# Shaping a minibinder against a TetR-like domain

The starting design is a 76-residue minibinder of three helices. Its second helix lies along a largely hydrophobic stretch of the target, with the first and third adding contacts alongside. The target is a Tetracyclin repressor-like C-terminal domain-containing protein from Nocardiaceae.

Target sequence: MSAVAETEGSAAFTEYGEALAAAAVEAHTGDRAQLGETLIGTFLKFWDDPQLRPQLLEKYRAAFTSETGAAEMRHFMSSGLFAQAVGKLDDPPKNIEEVAKLLGVPPLQVNAAVSQVMGVIMLRYVVKVEPIASAAPEEIRAIIAPTVQRYLVG

Starting binder: SEEKKRMQKELKKMKKYVWPKVFESIAKTGDDDDEKRWARIIKVIVGLINRIIEFFFNDPEELEALVAEEAEEAAQ

Backbone model:
Amino acid sequence: MSAVAETEGSAAFTEYGEALAAAAVEAHTGDRAQLGETLIGTFLKFWDDPQLRPQLLEKYRAAFTSETGAAEMRHFMSSGLFAQAVGKLDDPPKNIEEVAKLLGVPPLQVNAAVSQVMGVIMLRYVVKVEPIASAAPEEIRAIIAPTVQRYLVG
Amino acid sequence: SEEKKRMQKELKKMKKYVWPKVFESIAKTGDDDDEKRWARIIKVIVGLINRIIEFFFNDPEELEALVAEEAEEAAQ
């Protein structure tokens, strides 16, 4: 099991990437109300993966335990995140205001969606408050995805 | 660590082999203006997600190097 799991670690990233890809295509061509479901479902898949979680938590916790970590997260969320477009996008958004304009929502609403995800991480994986720490990911998605959908799409 | 390095290699594979196929697929499905706008939204979101993942698995200097590498490739 563990040897197979480590060998499949490479396959796990590809598997999650392909699942995210399929969900992104579905959200594009299908029911646009599914964007929140796709984002939250993918988020939980990455964070519930025991091979990925330790590195994810190391970076997340650093933002709260050192001035350097907080500054790193702040700079990333305000500029590094937008430094390079992936794929062949003409004139990609350079900041949160441009992303919000593309989505048709106020920038603070984009922050609200991010805030909700950050809070889930804190309560489920860091502080481990019940019931959210042990809840099935499908249960969390059912509750959180509609609010993220509301913030990002209206 | 060795686990972090392994994940960085896998993330590079996803970026090179998975994301381009996704973007190509999205471009083929959008025909009218509304579909083109929504396709652009999804491409932007996928790109942001990719950068977020890179943030969690790279130090700031490594992330800057990845961005610089992408800029060089785009210039070609």
């Amino acid at each position: 099991m563990s040897a197979v799991a480590e060998t499949e670690g490479s396959a796990a990233f590809t598997e999650y990437g392909e699942a995210l890809a399929a969900a992104a295509v579905e959200a594009h061509t299908g029911d646009r109300a599914q964007l929140g479901e796709t984002l939250i479902g993918t988020f939980l898949k990455f964070w519930d993966d025991p091979q990925l979680r330790p590195q994810l938590l190391e970076k997340y916790r650093a933002a709260f335990t050192s001035e350097t970590g907080a500054a790193e997260m702040r700079h990333f969320m305000s500029s590094g995140l937008f430094a390079q477009a992936v794929g062949k996008l003409d004139d990609p958004p350079k900041n949160i205001e441009e992303v919000a304009k593309l989505l048709g929502v106020p920038p603070l609403q984009v922050n609200a969606a991010v805030s909700q995800v950050m809070g889930v991480i804190m309560l489920r994986y860091v502080v481990k408050v019940e019931p959210i720490a042990s809840a099935a990911p499908e249960e969390i998605r059912a509750i959180i995805a509609p609010t993220v959908q509301r913030y990002l799409v209206g | 660590s060795e686990e972090k390095k392994r994940m960085q290699k896998e993330l590079k594979k996803m970026k090179k082999y998975v994301w381009p196929k996704v973007f190509e697929s999205i471009a083929k499905t959008g025909d009218d203006d509304d579909e083109k706008r929504w396709a652009r939204i999804i491409k932007v979101i996928v790109g942001l997600i990719n950068r977020i993942i890179e943030f969690f698995f790279n130090d700031p200097e490594e992330l800057e190097a990845l961005v610089a590498e992408e800029a060089e490739e785009a210039a070609q």

All structures and outcomes here are computed predictions, untested by experiment. Mutations always refer to the binder, and each variant is made from the running best, initially the starting design.

## W19H+W38Q+R51L

What happens when two tryptophans turn polar and an arginine turns hydrophobic? With W19H+W38Q+R51L, the modelled interaction gets much weaker.

W19 in helix 1 originally rests on target G17 and L20. In helix 2, W38 meets target R32, L35 and V153, and R51 lies against target F76 and L81. The variant cannot be placed reliably, so lost aromatic packing is only a plausible cause.

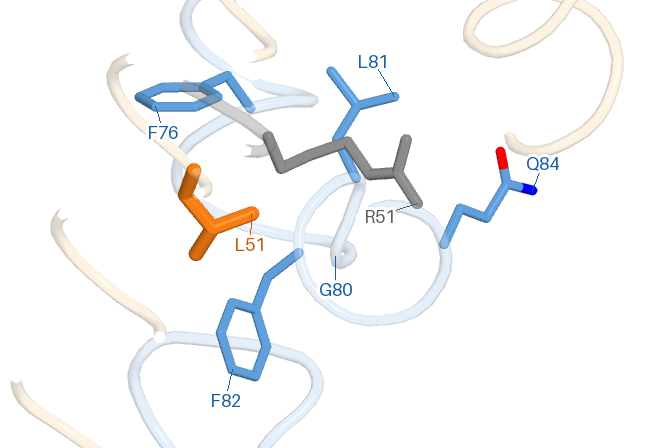
R51L near target F76, L81 and Q84, with the old side chain gray, the new one orange and target residues blue. Only one of the repeated predictions is pictured each time, with dashes for its possible hydrogen bonds; the text follows the consensus of the predictions, so the two can differ.

## D34G+I42T+P60I

How does D34G+I42T+P60I fare? The predicted interaction weakens.

Glycine removes the salt bridge from binder D34 to target R32, and position 42 shifts from target A24 to L35. In helix 3, I60 keeps the proline's contact with target E72 and adds H75 and L81. Binder R37 and R40 lose hydrogen bonds to the target backbone, so polar losses may outweigh the added packing.

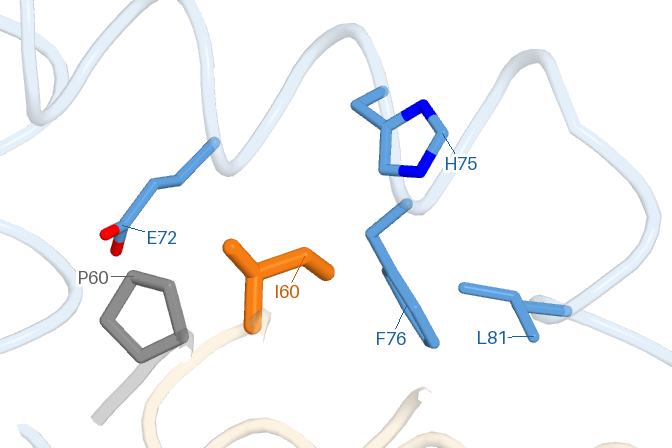
P60I beside target E72, H75, F76 and L81.

## E10I+F57N+L63I

What comes of one mutation in each helix? E10I+F57N+L63I leaves the modelled interaction far weaker, with no dependable placement.

Beforehand, binder E10 hydrogen-bonds to target S10, F57 nestles against target L52, Q55 and L56, and L63 touches target F76. A small, polar asparagine probably suits those leucines poorly, though its effect is not isolated.

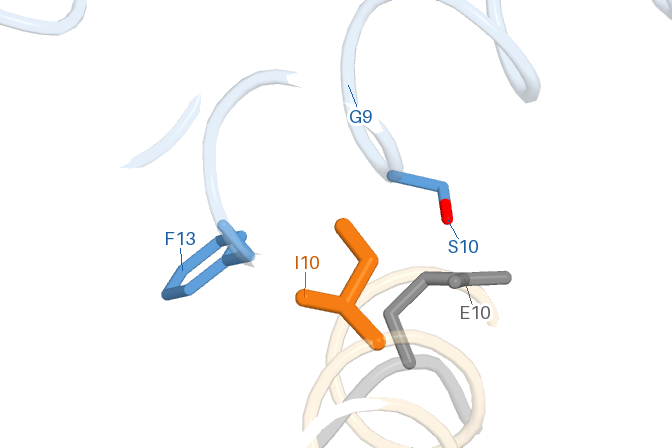
E10I near target G9, S10 and F13.

## E10Q+I53K

Does a shift toward positive charge, E10Q+I53K, help or hurt? It greatly weakens the computed interaction, and the binder's position becomes uncertain.

Glutamine could in principle preserve the hydrogen bond to target S10. The likelier problem is in helix 2, where I53 sits against target F13 and F46 and lysine would bring a charge among aromatic rings.

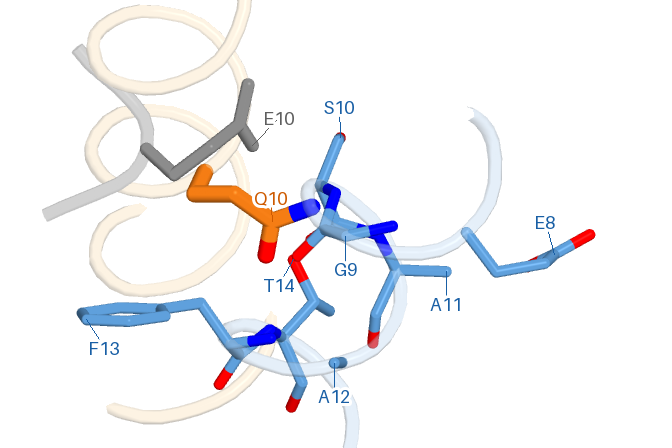
E10Q, laid onto the earlier design's pose, near target S10 and F13.

## A39I+E70R

What do added bulk and a reversed charge bring? For A39I+E70R, the modelled interaction is much weaker.

Binder I39 touches target H28 just as alanine does, and R70 in helix 3 reaches target Q84, whereas glutamate has no lasting partner. Binder K4 and L63 lose their contacts with target Q55 and F76. These modest changes do not explain so large a drop.

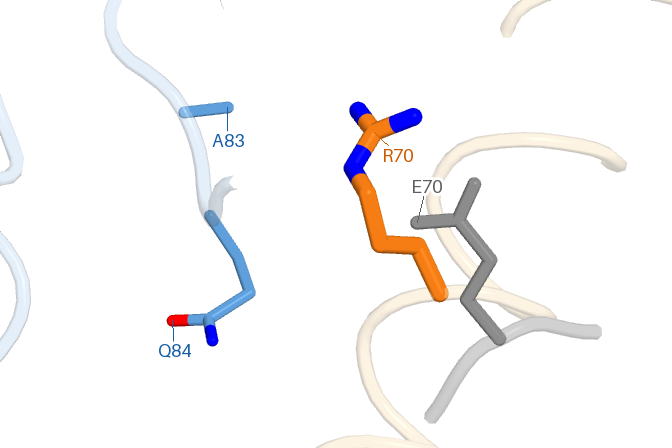
E70R beside target A83 and Q84.

## V18I+F57M

How do two swaps that stay hydrophobic turn out? V18I+F57M weakens the predicted interaction.

Binder I18 settles on target G17, which valine only grazes. M57 keeps target Q55 and picks up F46, but gives up L52 and L56. Together with the asparagine variant, this suggests that phenylalanine's broad ring covers those leucines better.

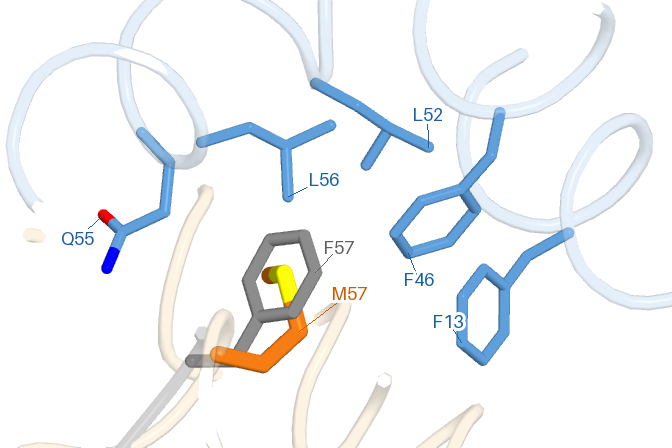
F57M among target F46, L52, Q55 and L56.

## S25Q+I52W

What follows from the larger side chains of S25Q+I52W? The modelled interaction gets weaker.

Binder Q25 merely brushes target V25, while the serine has no regular contact. In helix 2, W52 keeps target F76 and trades L81 for M77 and M118, as binder K4 and L63 lose their partners. The large ring may reach further at the expense of the fit elsewhere.

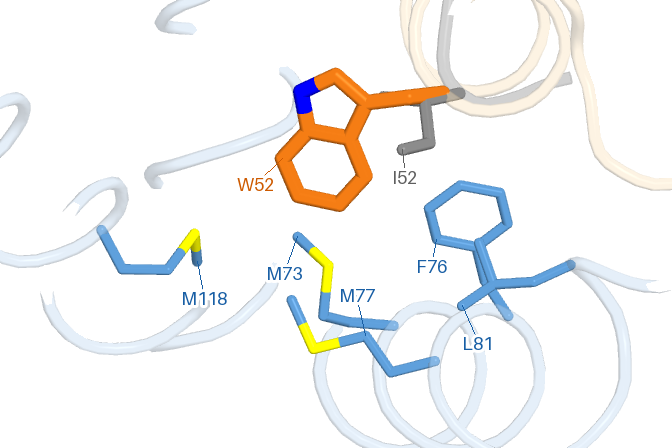
I52W among target F76, M77, L81 and M118.

## R40K+F55W

And if helix 2 exchanges one basic residue and one aromatic for others of their kind? With R40K+F55W, the modelled interaction gets stronger, and this variant becomes the running best.

Binder K40 preserves arginine's hydrogen bonds to the backbone of target D90 and D91 and its packing against L102. W55 retains the contacts with target K59, M73 and F76, and adds packing and a hydrogen bond to E72. Tryptophan offers a ring NH that phenylalanine lacks, which may help, although the two mutations are not tested separately.

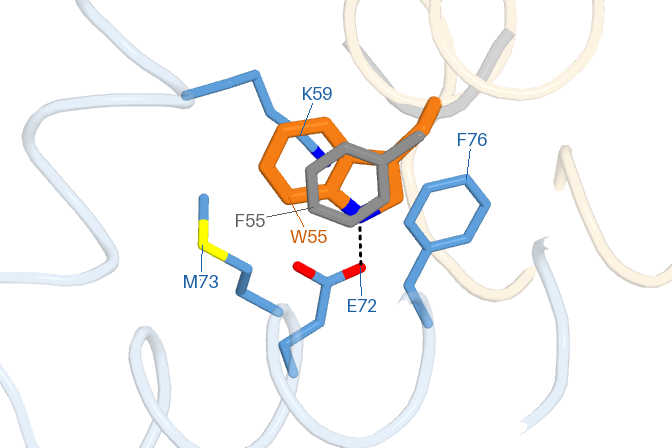
F55W against target K59, E72, M73 and F76.

## E35P+K40E+F56M

How does the new running best respond to E35P+K40E+F56M? Its predicted interaction weakens sharply, leaving no trustworthy arrangement.

Binder E35 only skims target R32, but proline could disturb helix 2. E40 would put a negative charge where lysine bonds to the backbone of the target's acidic D90 and D91. M56 removes a ring that lies against target W47, L56 and K59. Any of these could contribute.

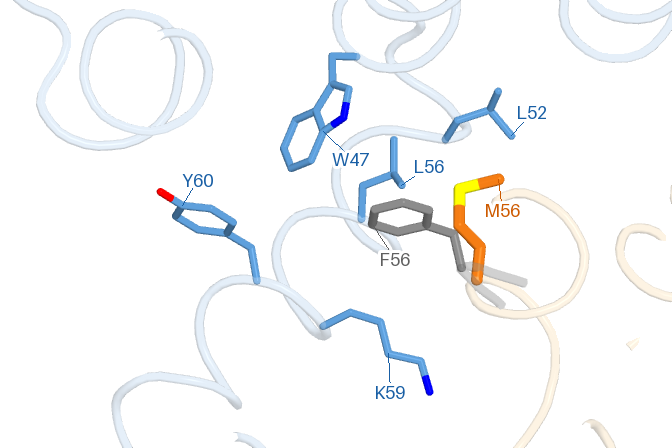
F56M near target W47, L56, K59 and Y60.

## L48K+E70D

What is the effect of L48K+E70D, a new lysine and a shorter acid? The computed interaction becomes much weaker.

Binder L48, midway along helix 2, rests on target L81 and F82. Lysine keeps the latter contact and hydrogen-bonds to the backbone of target F76 and S79, probably too little compensation for burying a charge. Position 70 stays at the margin, near target A85.

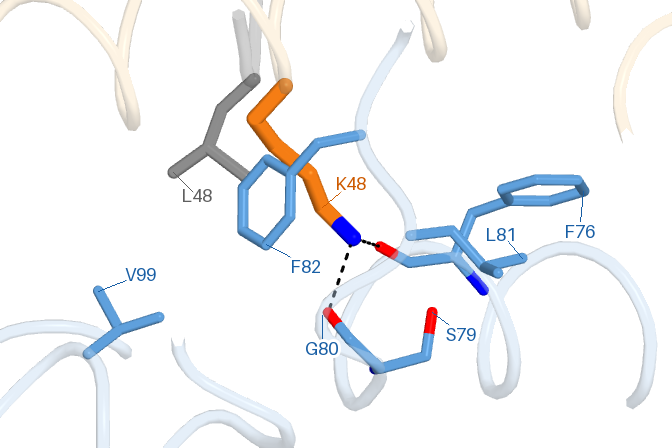
L48K among target F76, S79, L81 and F82.

## I26H+W38Y

Where do a histidine in helix 1 and a tyrosine in helix 2 lead? I26H+W38Y gives a far weaker modelled interaction.

Binder H26 replaces packing against target A24 with a hydrogen bond to its backbone, and touches target H28. Y38 keeps target R32 but loses L35 and the hydrogen bond to the A27 backbone. Binder W55 also lets go of target E72. Tyrosine, like glutamine, may be unable to fill tryptophan's place.

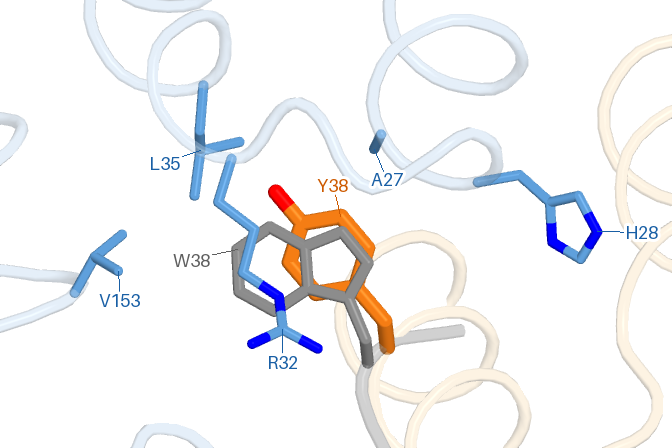
W38Y near target A27, H28, R32 and L35.

## K4G+L48E

What about a shift toward negative charge, K4G+L48E? The predicted interaction is much weaker, and no convincing complex emerges.

Binder K4 hardly reaches target Q55, so suspicion falls on the glutamate facing target L81 and F82. Variants with either charge at position 48 fare badly, suggesting that this patch needs a nonpolar partner.

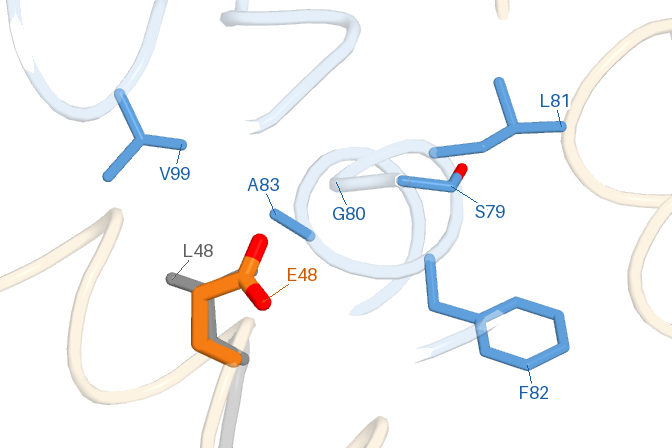
L48E near target L81, F82 and V99.

## V18I+D59Y

How much difference does V18I+D59Y make? It weakens the modelled interaction greatly, and the binder's placement is unresolved.

In the running best, V18 has no persistent partner, and D59, in the loop after helix 2, only grazes target K59. Those contacts do not account for the result.

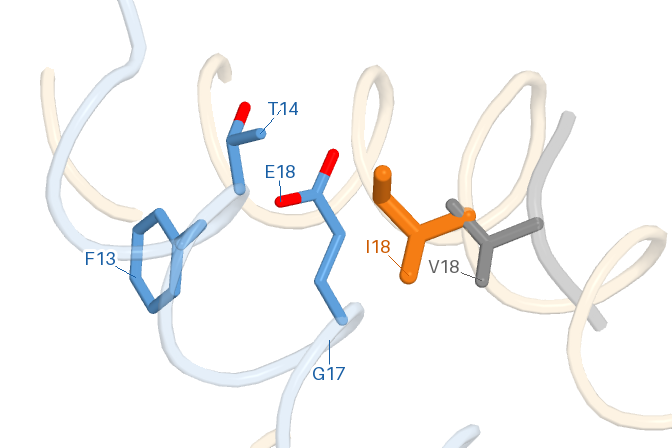
V18I near target F13, T14, G17 and E18.

## F23L+R37D

What happens with a smaller hydrophobe and an acid in place of a base? Under F23L+R37D, the computed interaction gets weaker.

Binder F23 covers target V86 and G87, whereas leucine scarcely reaches the glycine. D37 loses arginine's hydrogen bonds to the backbone of target L102 and L103, as expected of a side chain that cannot donate to carbonyls. Binder K36 picks up a bond to target L103, perhaps softening the loss.

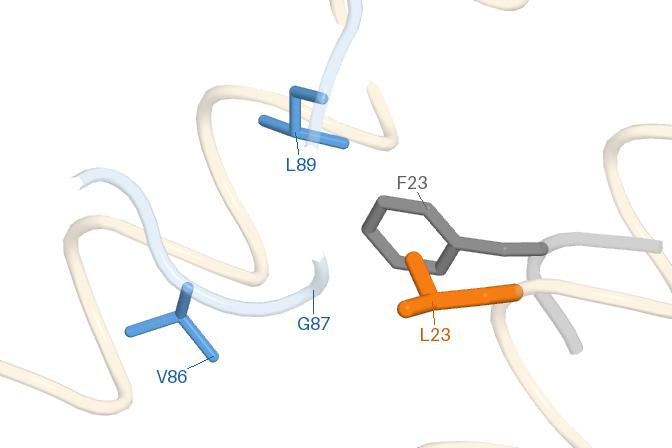
F23L beside target V86, G87 and L89.

## R37N+F56W+N58V

How does R37N+F56W+N58V compare with the running best? Its modelled interaction is far weaker.

The short N37 misses the hydrogen bonds to the backbone of target L102 and L103. W56 still meets target W47, L56 and K59 but loses the backbone hydrogen bond to Q55, and binder V58 loses its own to target K59. The salt bridge to target R32 also disappears. Bulk or branching near the end of helix 2 may shift the backbone.

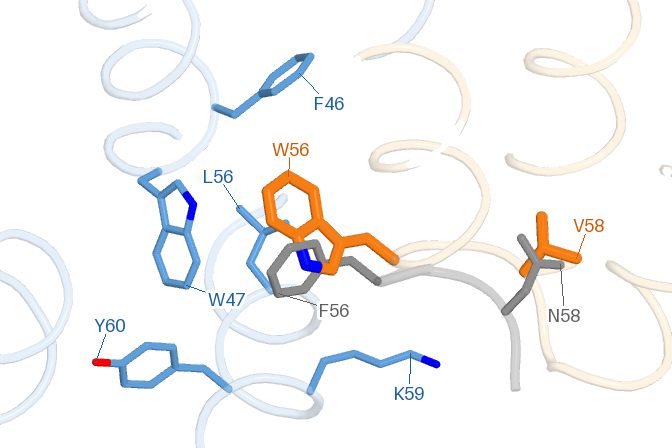
F56W+N58V near target W47, L56, K59 and Y60.

## W19L+N58Y+E70D

What does W19L+N58Y+E70D do? It strengthens the modelled interaction, and the variant becomes the running best.

Binder L19 keeps tryptophan's contacts with target L20 and V86, Y58 preserves the backbone hydrogen bond to target K59, and D70 now rests on target A85. Binder R6 gains a hydrogen bond to target Q51, and binder V22 and I26 reach target L20 and A27, though some packing elsewhere is lost. The smaller leucine may let helix 1 settle differently, but no single mutation can take the credit.

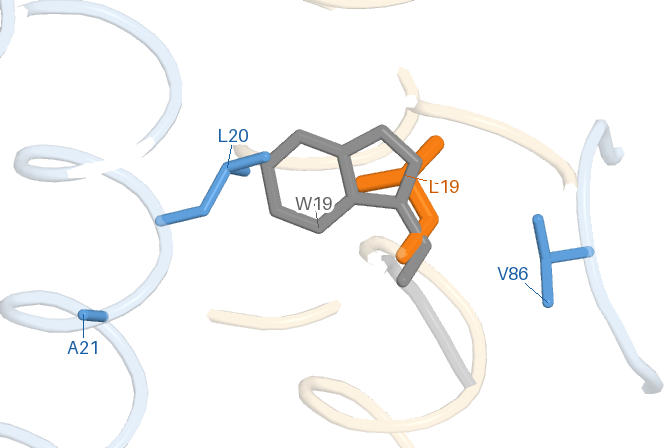
W19L beside target L20, A21 and V86.

## What this target wants from a binder

The best design overall carries W19L+R40K+F55W+N58Y+E70D: SEEKKRMQKELKKMKKYVLPKVFESIAKTGDDDDEKRWAKIIKVIVGLINRIIEWFFYDPEELEALVAEDAEEAAQ

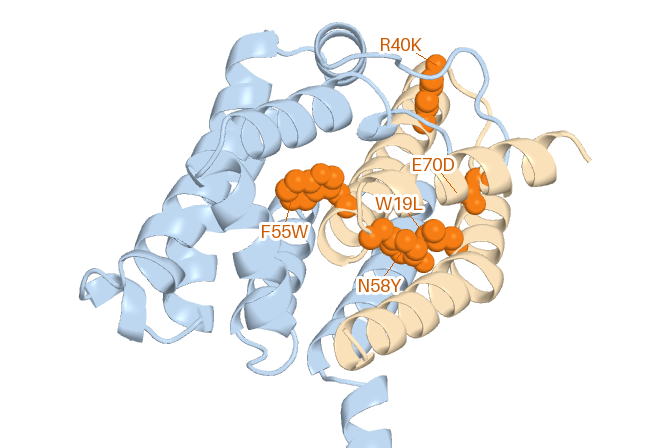
The whole final complex, with the target pale blue, the binder pale orange and side chains that differ from the start as orange spheres.

The predictions favor a hydrophobic face on helix 2. Binder L48 and I52 meet target L81, I53 meets target Y16 and F46, and the aromatic run W55, F56 and F57 covers the surface around target W47, L56, K59 and F76. The hydrogen bond from binder W55 to target E72 is absent from the final model, so packing seems its more durable role.

Earlier in that helix, the favored designs keep an acidic D34 and a large aromatic W38 at target R32, with basic side chains at 37 and 40 donating hydrogen bonds to the target backbone. Binder position 19 suits a hydrophobe such as leucine, and position 58 a residue that preserves the backbone bond to target K59.

Because mutations come in groups, the warnings are inferences. The predictions disfavor charge at binder 48 or 53, acids at 37 or 40, tryptophan at 52, and the tested replacements of W38, F56 and F57.